Ranking variants of an antibody Fv against a flavin reductase

The target is a flavin reductase from Micromonospora, or possibly one domain of it: MTTHTPIRRLWLCRACGGPWPCGTARLGLLHEFAADRIGLHVYLAGLYVVALADLYPTDPALIYGRLIGWVPRRNRSRGEDGCPDIPPPPRS

The starting antibody Fv, numbered sequentially along each chain, is: VH: QVQLVQSGAEVKKPGSSVKVSCKASGGRFRLLQASWVRQAPGQGLEYLGYILLEFGSTRYNQKFKGRVTITADKSTSTAYMELSSLRSEDTAVYYCARIAHDEENDQMEFYWGQGTMVTVSS VL: DVVMTQSPLSLPVTLGQPASISCRSSQSLDTPGGEILLYWFQQRPGQSPRRLIYKVSNRYSGVPDRFSGSGSGTDFTLKISRVEAEDVGVYYCMQFEEDPWTFGQGTKLEIK

Backbone model:
């Protein structure tokens, strides 16, 4: 069974070839970290550091948008989705 | 299916540059990168580098660092490879190769262009 | 760089007989719980390479079932169960795991 993880250097999904995190990877991560949104951010921050080196000299804001900026925001203390502190990725 | 069509053969003098194009057409696959590989006469395949279309990020085989420039035009689905300071040992067929996401089968696809002969002679 | 070493480099085969091509990497291509990004390409005389096997053992659409791939770690094999005249050409393995992506030297399959 293939897992939806990134190919180093490319940051495309090893399974499907789409930009990582692909749709399946996003759903899997949200499920795995359902009770630990902070843990998800820590995990993705670690991958972000690797991606910065792999994709150098790409604008770090673009890499952030793809790797971290997709995570649903939290707009209330009740633990709902979305965090308004994290800006959405700019433009298309 | 996706087809990759490259520009025509070129004859160049040592010290000049060549720019080869690779246009993608057909299919319903999303194209995410373009890479370049060459093959000198009677020899095997040699990787030059790639560009990621989303970011414009490039990565080059260190062997060619400084002489290869890979670019892309997303609006025309065309990638380019420019090799500068040509030498006779750069005589080769230059292939583009591209990764696409096959949404029907949810898998990564790898496609080759037809090749572009670049001959460097005095 | 990951060095990919193919053997044999020249492989004359009688029509209808099996052929086996070895590809060895200088370091393990295994990934924890992941697929191994090891690919095989066929290059017929005068043509560009065409896709044959992806991720060690999976045939691309349109590739005859007489082609099969196997292996793990550092050792990979492409087999052709019954060689046909159209199989003449050069076969390359490629690792897609580490940058730069590297190819084996090629194995030239010929009918004798």
């Amino acid at each position: 069974m293939t897992t939806h993880t990134p190919i180093r250097r490319l940051w495309l999904c090893r399974a499907c070839g789409g930009p990582w995190p692909c749709g399946t990877a996003r759903l899997g991560l949200l499920h795995e970290f359902a009770a630990d949104r902070i843990g998800l951010h820590v995990y993705l921050a670690g991958l972000y550091v690797v991606a910065l080196a792999d994709l150098y000299p790409t604008d770090p804001a673009l890499i952030y948008g793809r790797l971290i900026g997709w995570v649903p925001r939290r707009n209330r203390s009740r633990g709902e989705d979305g965090c308004p502190d994290i800006p959405p990725p700019p433009r298309s | 299916q996706v087809q990759l069509v490259q520009s025509g053969a070129e004859v160049k003098k040592p010290g000049s540059s060549v720019k080869v194009s690779c246009k993608a057409s057909g299919g319903r696959f999303r194209l995410l990168q373009a890479s370049w590989v060459r093959q000198a006469p009677g020899q095997g395949l040699e990787y030059l580098g790639y560009i990621l279309l989303e970011f414009g990020s490039t990565r080059y085989n260190q062997k060619f660092k400084g002489r290869v420039t890979i670019t892309a035009d997303k609006s025309t689905s065309t990638a380019y490879m420019e090799l500068s300071s040509l030498r006779s040992e750069d005589t080769a067929v230059y292939y583009c190769a591209r990764i696409a996401h096959d949404e029907e089968n949810d898998q990564m696809e790898f496609y080759w262009g037809q090749g572009t002969m670049v001959t460097v002679s005095s | 760089d990951v060095v990919m070493t193919q053997s044999p480099l020249s492989l004359p085969v009688t029509l209808g007989q099996p052929a086996s091509i070895s590809c060895r990497s200088s370091q393990s291509l295994d990934t924890p719980g992941g697929e191994i990004l090891l690919y095989w390409f066929q290059q017929r005389p005068g043509q560009s390479p065409r896709r044959l096997i992806y991720k060690v053992s999976n045939r691309y659409s349109g590739v005859p079932d007489r082609f099969s791939g196997s292996g793990s770690g550092t050792d990979f094999t492409l087999k052709i169960s019954r060689v046909e005249a159209e199989d003449v050409g050069v076969y390359y393995c490629m690792q897609f795991e580490e940058d730069p992506w590297t190819f084996g030297q090629g194995t030239k399959l010929e009918i004798k």

Every structure and outcome here is a computed prediction, and none is measured in a lab.

The first mutant combines heavy-chain R59S with light-chain L37H/E97D. Should these swaps be made, recognition of the target is predicted to deteriorate. In the parent sequence, meaning the best design so far, heavy-chain R59 hydrogen-bonds to the backbone of target D54, light-chain L37 rests against target I7 and R14, and light-chain E97 forms a salt bridge with that same arginine. The mutant cannot be placed reliably on the target, so its contacts are unknown. A shorter acid and a more polar neighbor might both loosen the hold on target R14, but no single swap can be blamed. None is kept.

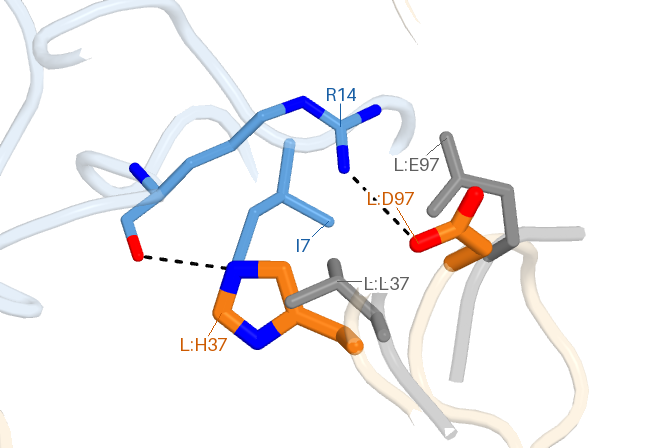
Light-chain L37H/E97D is shown with target I7 and R14, with old side chains in gray, new ones in orange and target residues in blue. These views use one predicted model apiece and draw its polar contacts as dashes; a bond that most other predictions lack is treated as absent in the text.

For the binder carrying heavy-chain R59Y, predicted association with the target is on par with the parent sequence. The arginine bonds to the backbone of target D54, but it also lies against target R9, which brings like charges together. Tyrosine makes no lasting contact with the target. Losing a hydrogen bond and relieving a repulsion may roughly cancel, and the arginine stays.

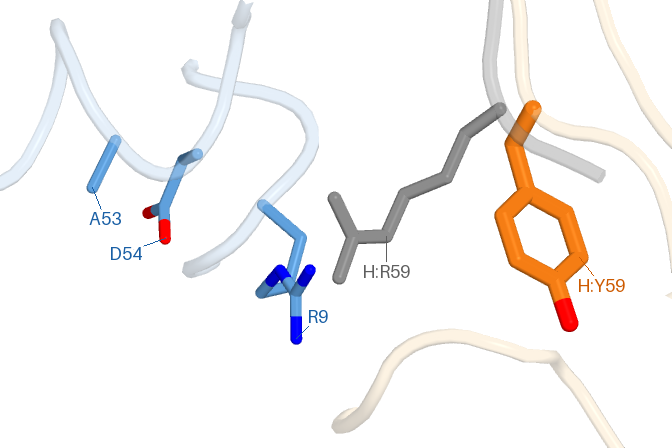
Heavy-chain R59Y is shown with target R9, A53 and D54.

Light-chain G33D is expected to leave binding as it is. The glycine only grazes target M1 and T3, whereas the aspartate makes a backbone hydrogen bond with target T3 and leans on target T5. These residues lie at the target's N-terminus, and chain ends are often mobile, which may be why the added contacts bring no clear benefit. The swap is not carried forward.

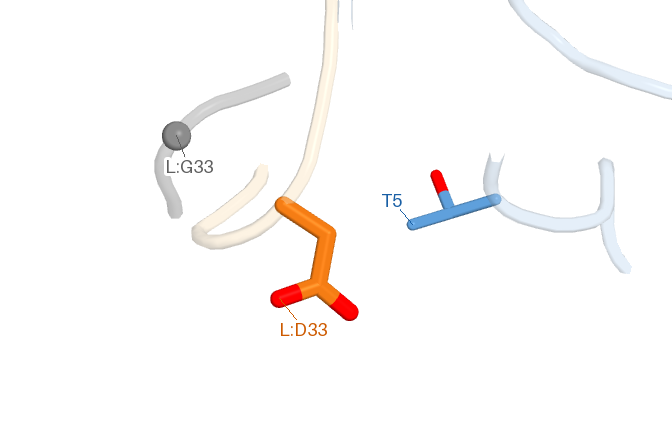
Light-chain G33D is shown near target T5, with the old binder laid onto the new pose.

Should heavy-chain M108W be made in CDR-H3, modelled recognition of the target deteriorates. The methionine fits against target I7 and G17, while its backbone hydrogen-bonds to the backbone of target C16. No dependable complex emerges with tryptophan. A plausible reading is that a flexible, unbranched side chain suits a spot where the backbones approach so closely, and a rigid double ring does not. The parent sequence keeps its methionine.

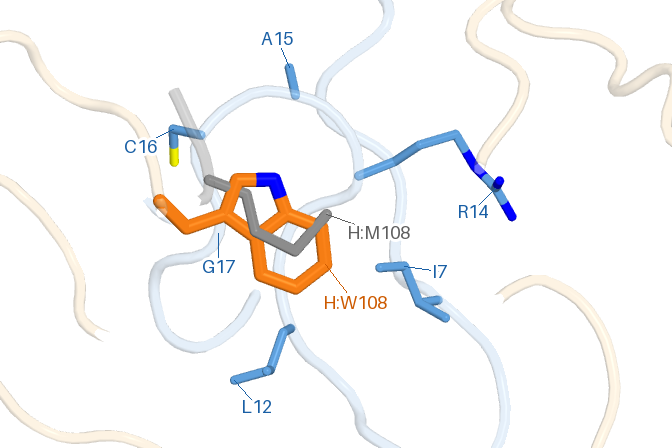
Heavy-chain M108W is shown with target I7, L12 and R14 through G17.

With heavy-chain L52F in CDR-H2, association is predicted to be disfavored relative to the parent sequence. The leucine makes a hydrophobic contact with target L10, which heavy-chain Y50 and light-chain F96 also touch. Phenylalanine is hydrophobic too, but its broad ring may crowd this shared space. The mutant's position on the target is too uncertain to confirm that, and the leucine is retained.

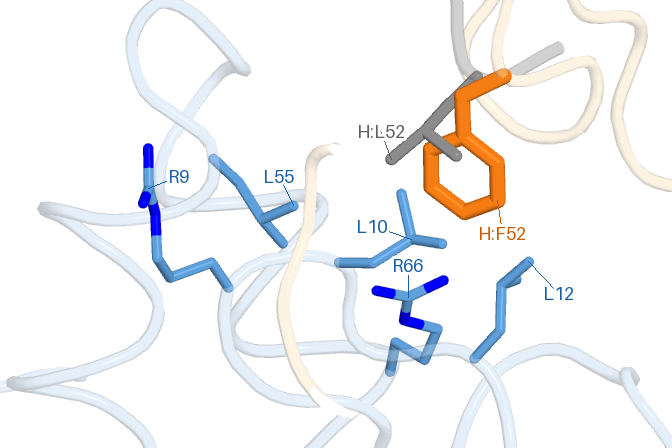
Heavy-chain L52F is shown with target R9, L10, L12, L55 and R66.

Heavy-chain Q33V, in CDR-H1, is expected to improve binding greatly. The glutamine just brushes target L12, and the valine touches target L10 and L12 only lightly. Elsewhere, heavy-chain S57 gains contact with target L55 and light-chain T31 with target R14, while heavy-chain L32, I99 and H101 lose their packing against target G18, L12 and C16, respectively. These contacts alone do not explain so large an effect. It may be that a polar amide is costly to bury beside the target's leucines, where a small nonpolar side chain sits comfortably. This mutant becomes the parent sequence.

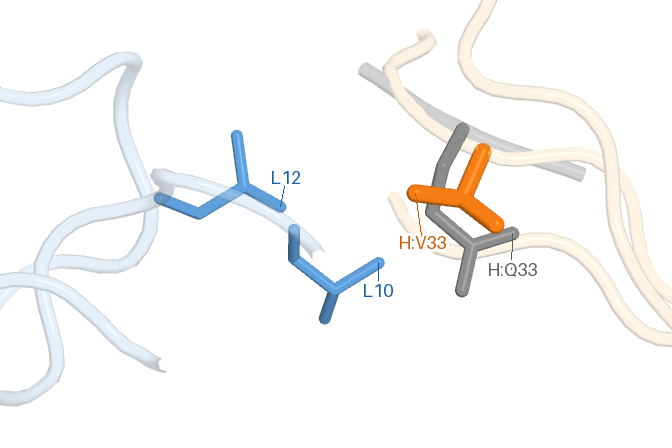
Heavy-chain Q33V is shown with target L10 and L12.

Should heavy-chain Y50M be made in this new parent sequence, recognition is predicted to deteriorate sharply. Both side chains reach from CDR-H2 to target L10. Heavy-chain H101 loses its hydrogen bond to the backbone of target C16, although heavy-chain M108 and R59 gain bonds to the backbones of target C16 and D54, respectively. That exchange does not obviously account for the drop. The rigid aromatic ring may shape the surface around target L10 in a way that flexible methionine cannot. The tyrosine stays.

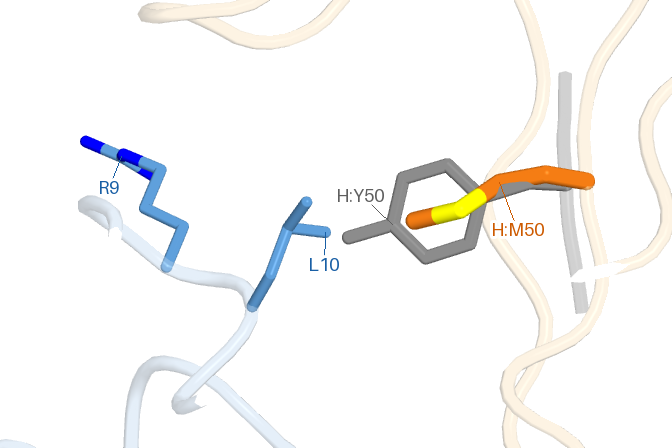
Heavy-chain Y50M is shown with target R9 and L10.

For the binder carrying heavy-chain H101S and light-chain T31D/K55M, computed association is strongly disfavored relative to the parent sequence. Heavy-chain H101 hydrogen-bonds to the backbone of target C16 and lies over target G17 and G18, a stretch that the shorter serine scarcely reaches. Light-chain K55, in CDR-L2, donates hydrogen bonds to the backbone of target R14 and A15, which a methionine side chain cannot do. Light-chain D31 keeps the threonine's contact with target R14 and adds a salt bridge. The lost hold on the target's loop backbone probably outweighs that new charge pair, though the three effects cannot be separated. All three swaps are dropped.

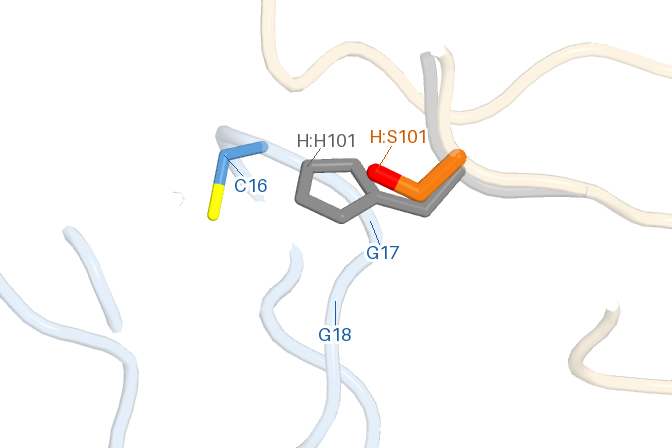
Heavy-chain H101S is shown with target C16, G17 and G18.

Heavy-chain E54W together with light-chain G34S/D99Y is expected to weaken binding severely. Heavy-chain E54, in CDR-H2, forms a salt bridge with R66 on a target helix. Tryptophan lies against target P19 and R66 but offers no counter-charge. Light-chain S34 and Y99 turn glancing contacts with target R14 and R9, respectively, into fuller ones. Heavy-chain F55 also reaches target I63, and heavy-chain S57 gains hydrogen bonds to target L55 and T58. More contact therefore need not mean a better design. The lost salt bridge is a reasonable suspect, but it is not tested alone. The parent sequence is unchanged.

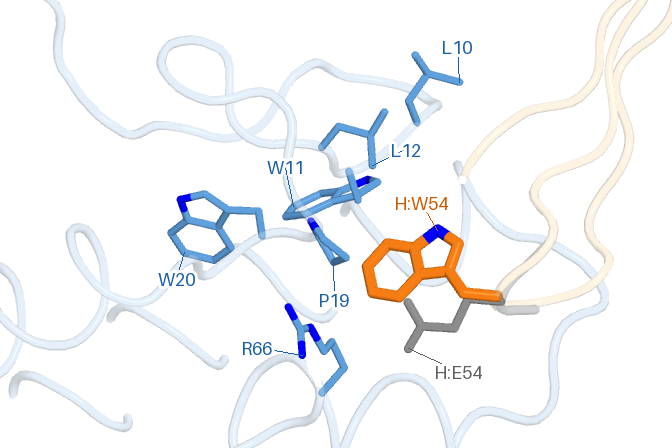
Heavy-chain E54W is shown among target residues that include P19, W20 and R66.

Should heavy-chain L32I be made in CDR-H1, predicted recognition of the target declines. Leucine spans target L12 and P19, whereas isoleucine keeps only the L12 contact, and heavy-chain L52 also comes away from target L10. The two side chains are equal in size and similarly hydrophobic, so shape is the likely cause: isoleucine branches closer to the backbone and seems to cover this patch less well. The leucine is kept.

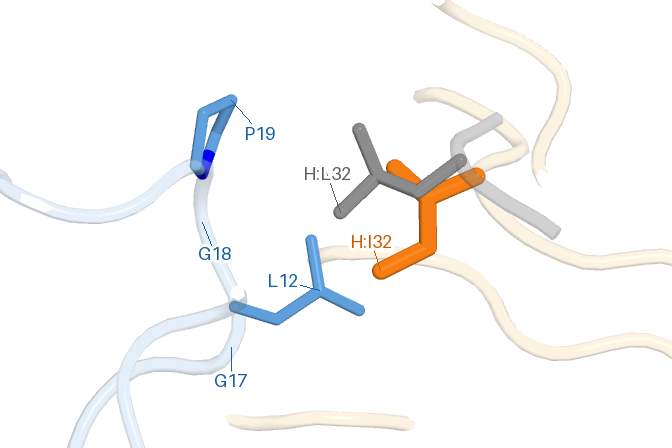
Heavy-chain L32I is shown with target L12, G17, G18 and P19.

For the binder carrying heavy-chain D106Q in CDR-H3, modelled association is favored over the parent sequence. Both residues sit against target C16, and the added contact is elsewhere, a hydrogen bond from light-chain E35 to target T2. The local contacts thus leave the gain unexplained, although a neutral amide may be easier than a carboxylate to shield from water beside an uncharged cysteine. The swap joins heavy-chain Q33V in the parent sequence.

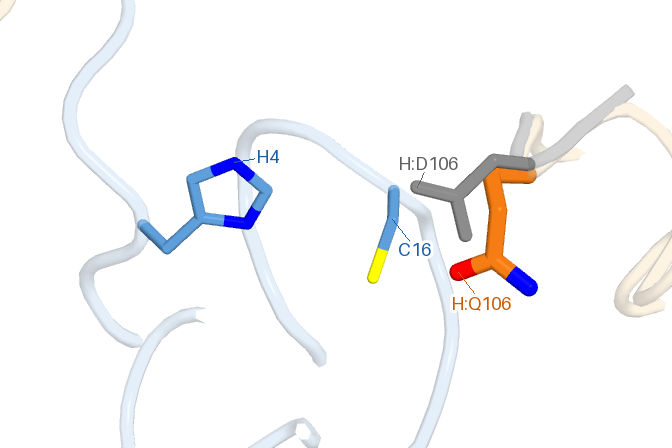
Heavy-chain D106Q is shown with target H4 and C16.

Heavy-chain Q107I with light-chain E35I/F96I is expected to improve binding. Heavy-chain position 107 keeps its backbone-to-backbone hydrogen bond with target C16. In CDR-L1, light-chain E35 bonds to target T2 and touches target R14, while its isoleucine replacement settles against target T3, R14 and A15 and makes a backbone hydrogen bond with R14. In CDR-L3, light-chain I96 only skims target I7 and L10, where the phenylalanine rests fully on L10. Elsewhere, heavy-chain R59 regains its bond to target D54, heavy-chain R30 leaves target P19, and light-chain K55 loses its bond to the backbone of target R14. The fit of light-chain I35 may contribute, but the credit belongs to the set, and all three swaps enter the parent sequence.

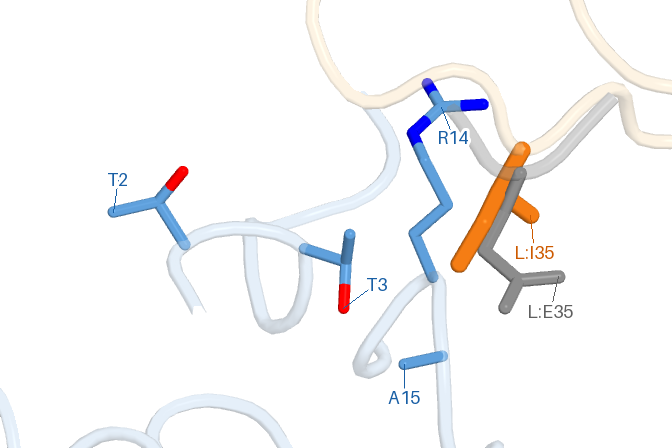
Light-chain E35I is shown with target T2, T3, R14 and A15.

Should heavy-chain I107V and light-chain G33D/D99E be made, recognition is predicted to continue essentially unaltered. Heavy-chain V107 preserves the backbone bond to target C16, and light-chain E99 lies against target R9 as the aspartate does. Where glycine hardly meets target T3, light-chain D33 rests on it, hydrogen-bonds to target T5 and forms a salt bridge with target R14. Meanwhile heavy-chain R59 loses its bond to target D54. As when light-chain G33D is made alone, the added polar contacts bring no evident gain, perhaps because they merely replace interactions with water. These swaps are set aside.

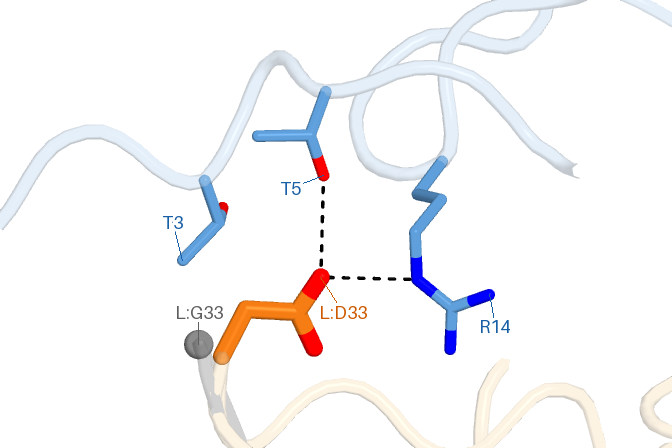
Light-chain G33D is shown with target T3, T5 and R14.

With light-chain L37M in CDR-L1, computed association is on par with the parent sequence. Methionine covers target I7 and R14 just as leucine does. Heavy-chain M108 picks up a contact with target L12, while light-chain I35 loses its backbone bond with target R14. Either medium-sized nonpolar side chain appears to serve here, and the leucine remains.

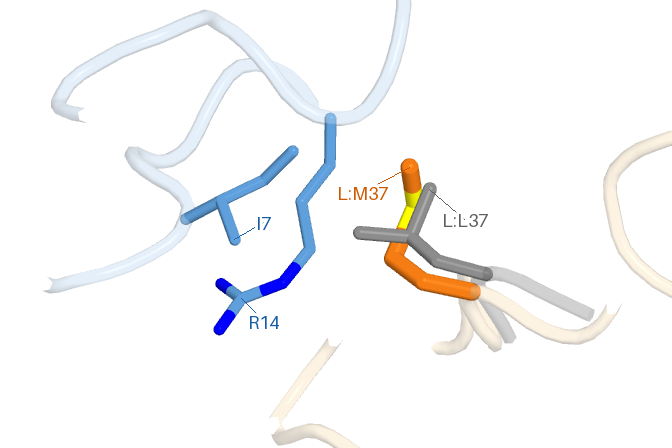
Light-chain L37M is shown with target I7 and R14.

Heavy-chain A34S is expected to leave binding about where it is. Although this position belongs to CDR-H1, neither alanine nor serine keeps up any contact with the target, so the added hydroxyl presumably has little to act on. The swap is not adopted.

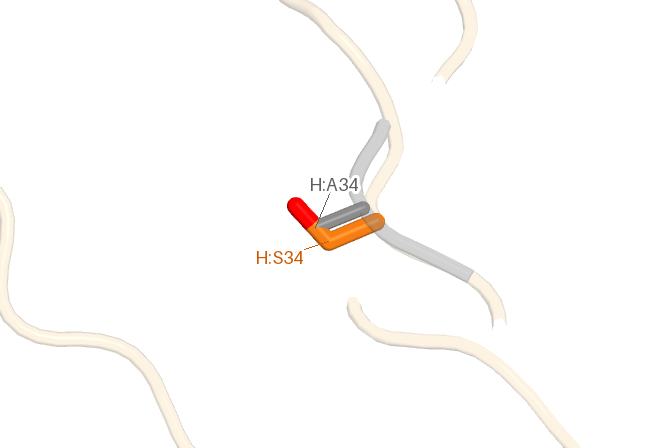
Heavy-chain A34S is shown with no target residue close enough to be drawn.

The best design overall carries heavy-chain Q33V/D106Q/Q107I and light-chain E35I/F96I. Its interface is modelled with confidence, and its predicted binding is far better than that of the starting Fv. Its sequence is: VH: QVQLVQSGAEVKKPGSSVKVSCKASGGRFRLLVASWVRQAPGQGLEYLGYILLEFGSTRYNQKFKGRVTITADKSTSTAYMELSSLRSEDTAVYYCARIAHDEENQIMEFYWGQGTMVTVSS VL: DVVMTQSPLSLPVTLGQPASISCRSSQSLDTPGGIILLYWFQQRPGQSPRRLIYKVSNRYSGVPDRFSGSGSGTDFTLKISRVEAEDVGVYYCMQIEEDPWTFGQGTKLEIK

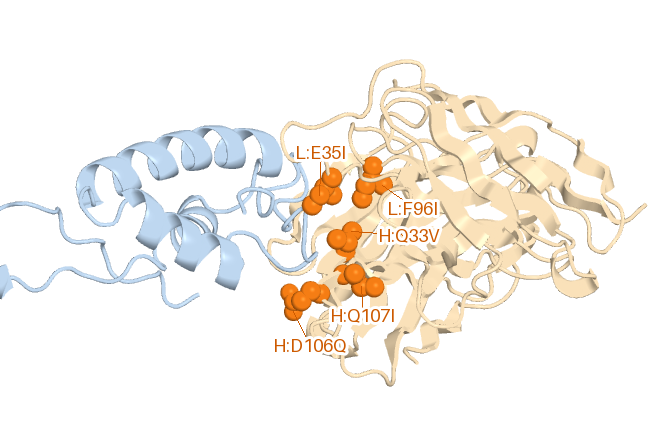
The whole final complex is shown with the target in pale blue, the binder in pale orange and the side chains that differ from the start as orange spheres.

The predictions favor a binder that meets target L10, L12 and P19 with nonpolar side chains of closely matched shape. On the heavy chain, that means leucine at 32 and 52, the tyrosine ring at 50, and a small hydrophobic residue such as valine at 33. Even the conservative-looking heavy-chain swaps L32I and L52F are disfavored.

Along the target loop from R14 to G18, the favored designs hydrogen-bond to the backbone, using the side chains of heavy-chain H101 and light-chain K55 and the main chain at heavy-chain position 107. Neutral glutamine is preferred to aspartate at heavy-chain 106, and methionine to tryptophan at heavy-chain 108. Target R14 is met by the acid of light-chain E97 and by nonpolar side chains at light-chain 35 and 37. On the target's helical surface, the best design pairs heavy-chain E54 with target R66 and lays heavy-chain F55 across target L55, L62 and R66. Support is less direct for the two acids, the histidine, the lysine and light-chain I35, which change only in combined mutants, and heavy-chain F55 is never varied.

The predictions argue against adding bulky rings at closely fitted positions and against trading away the existing backbone bonds or salt bridges for extra contact. They show little to gain from more polar contacts with the target's N-terminus through light-chain position 33.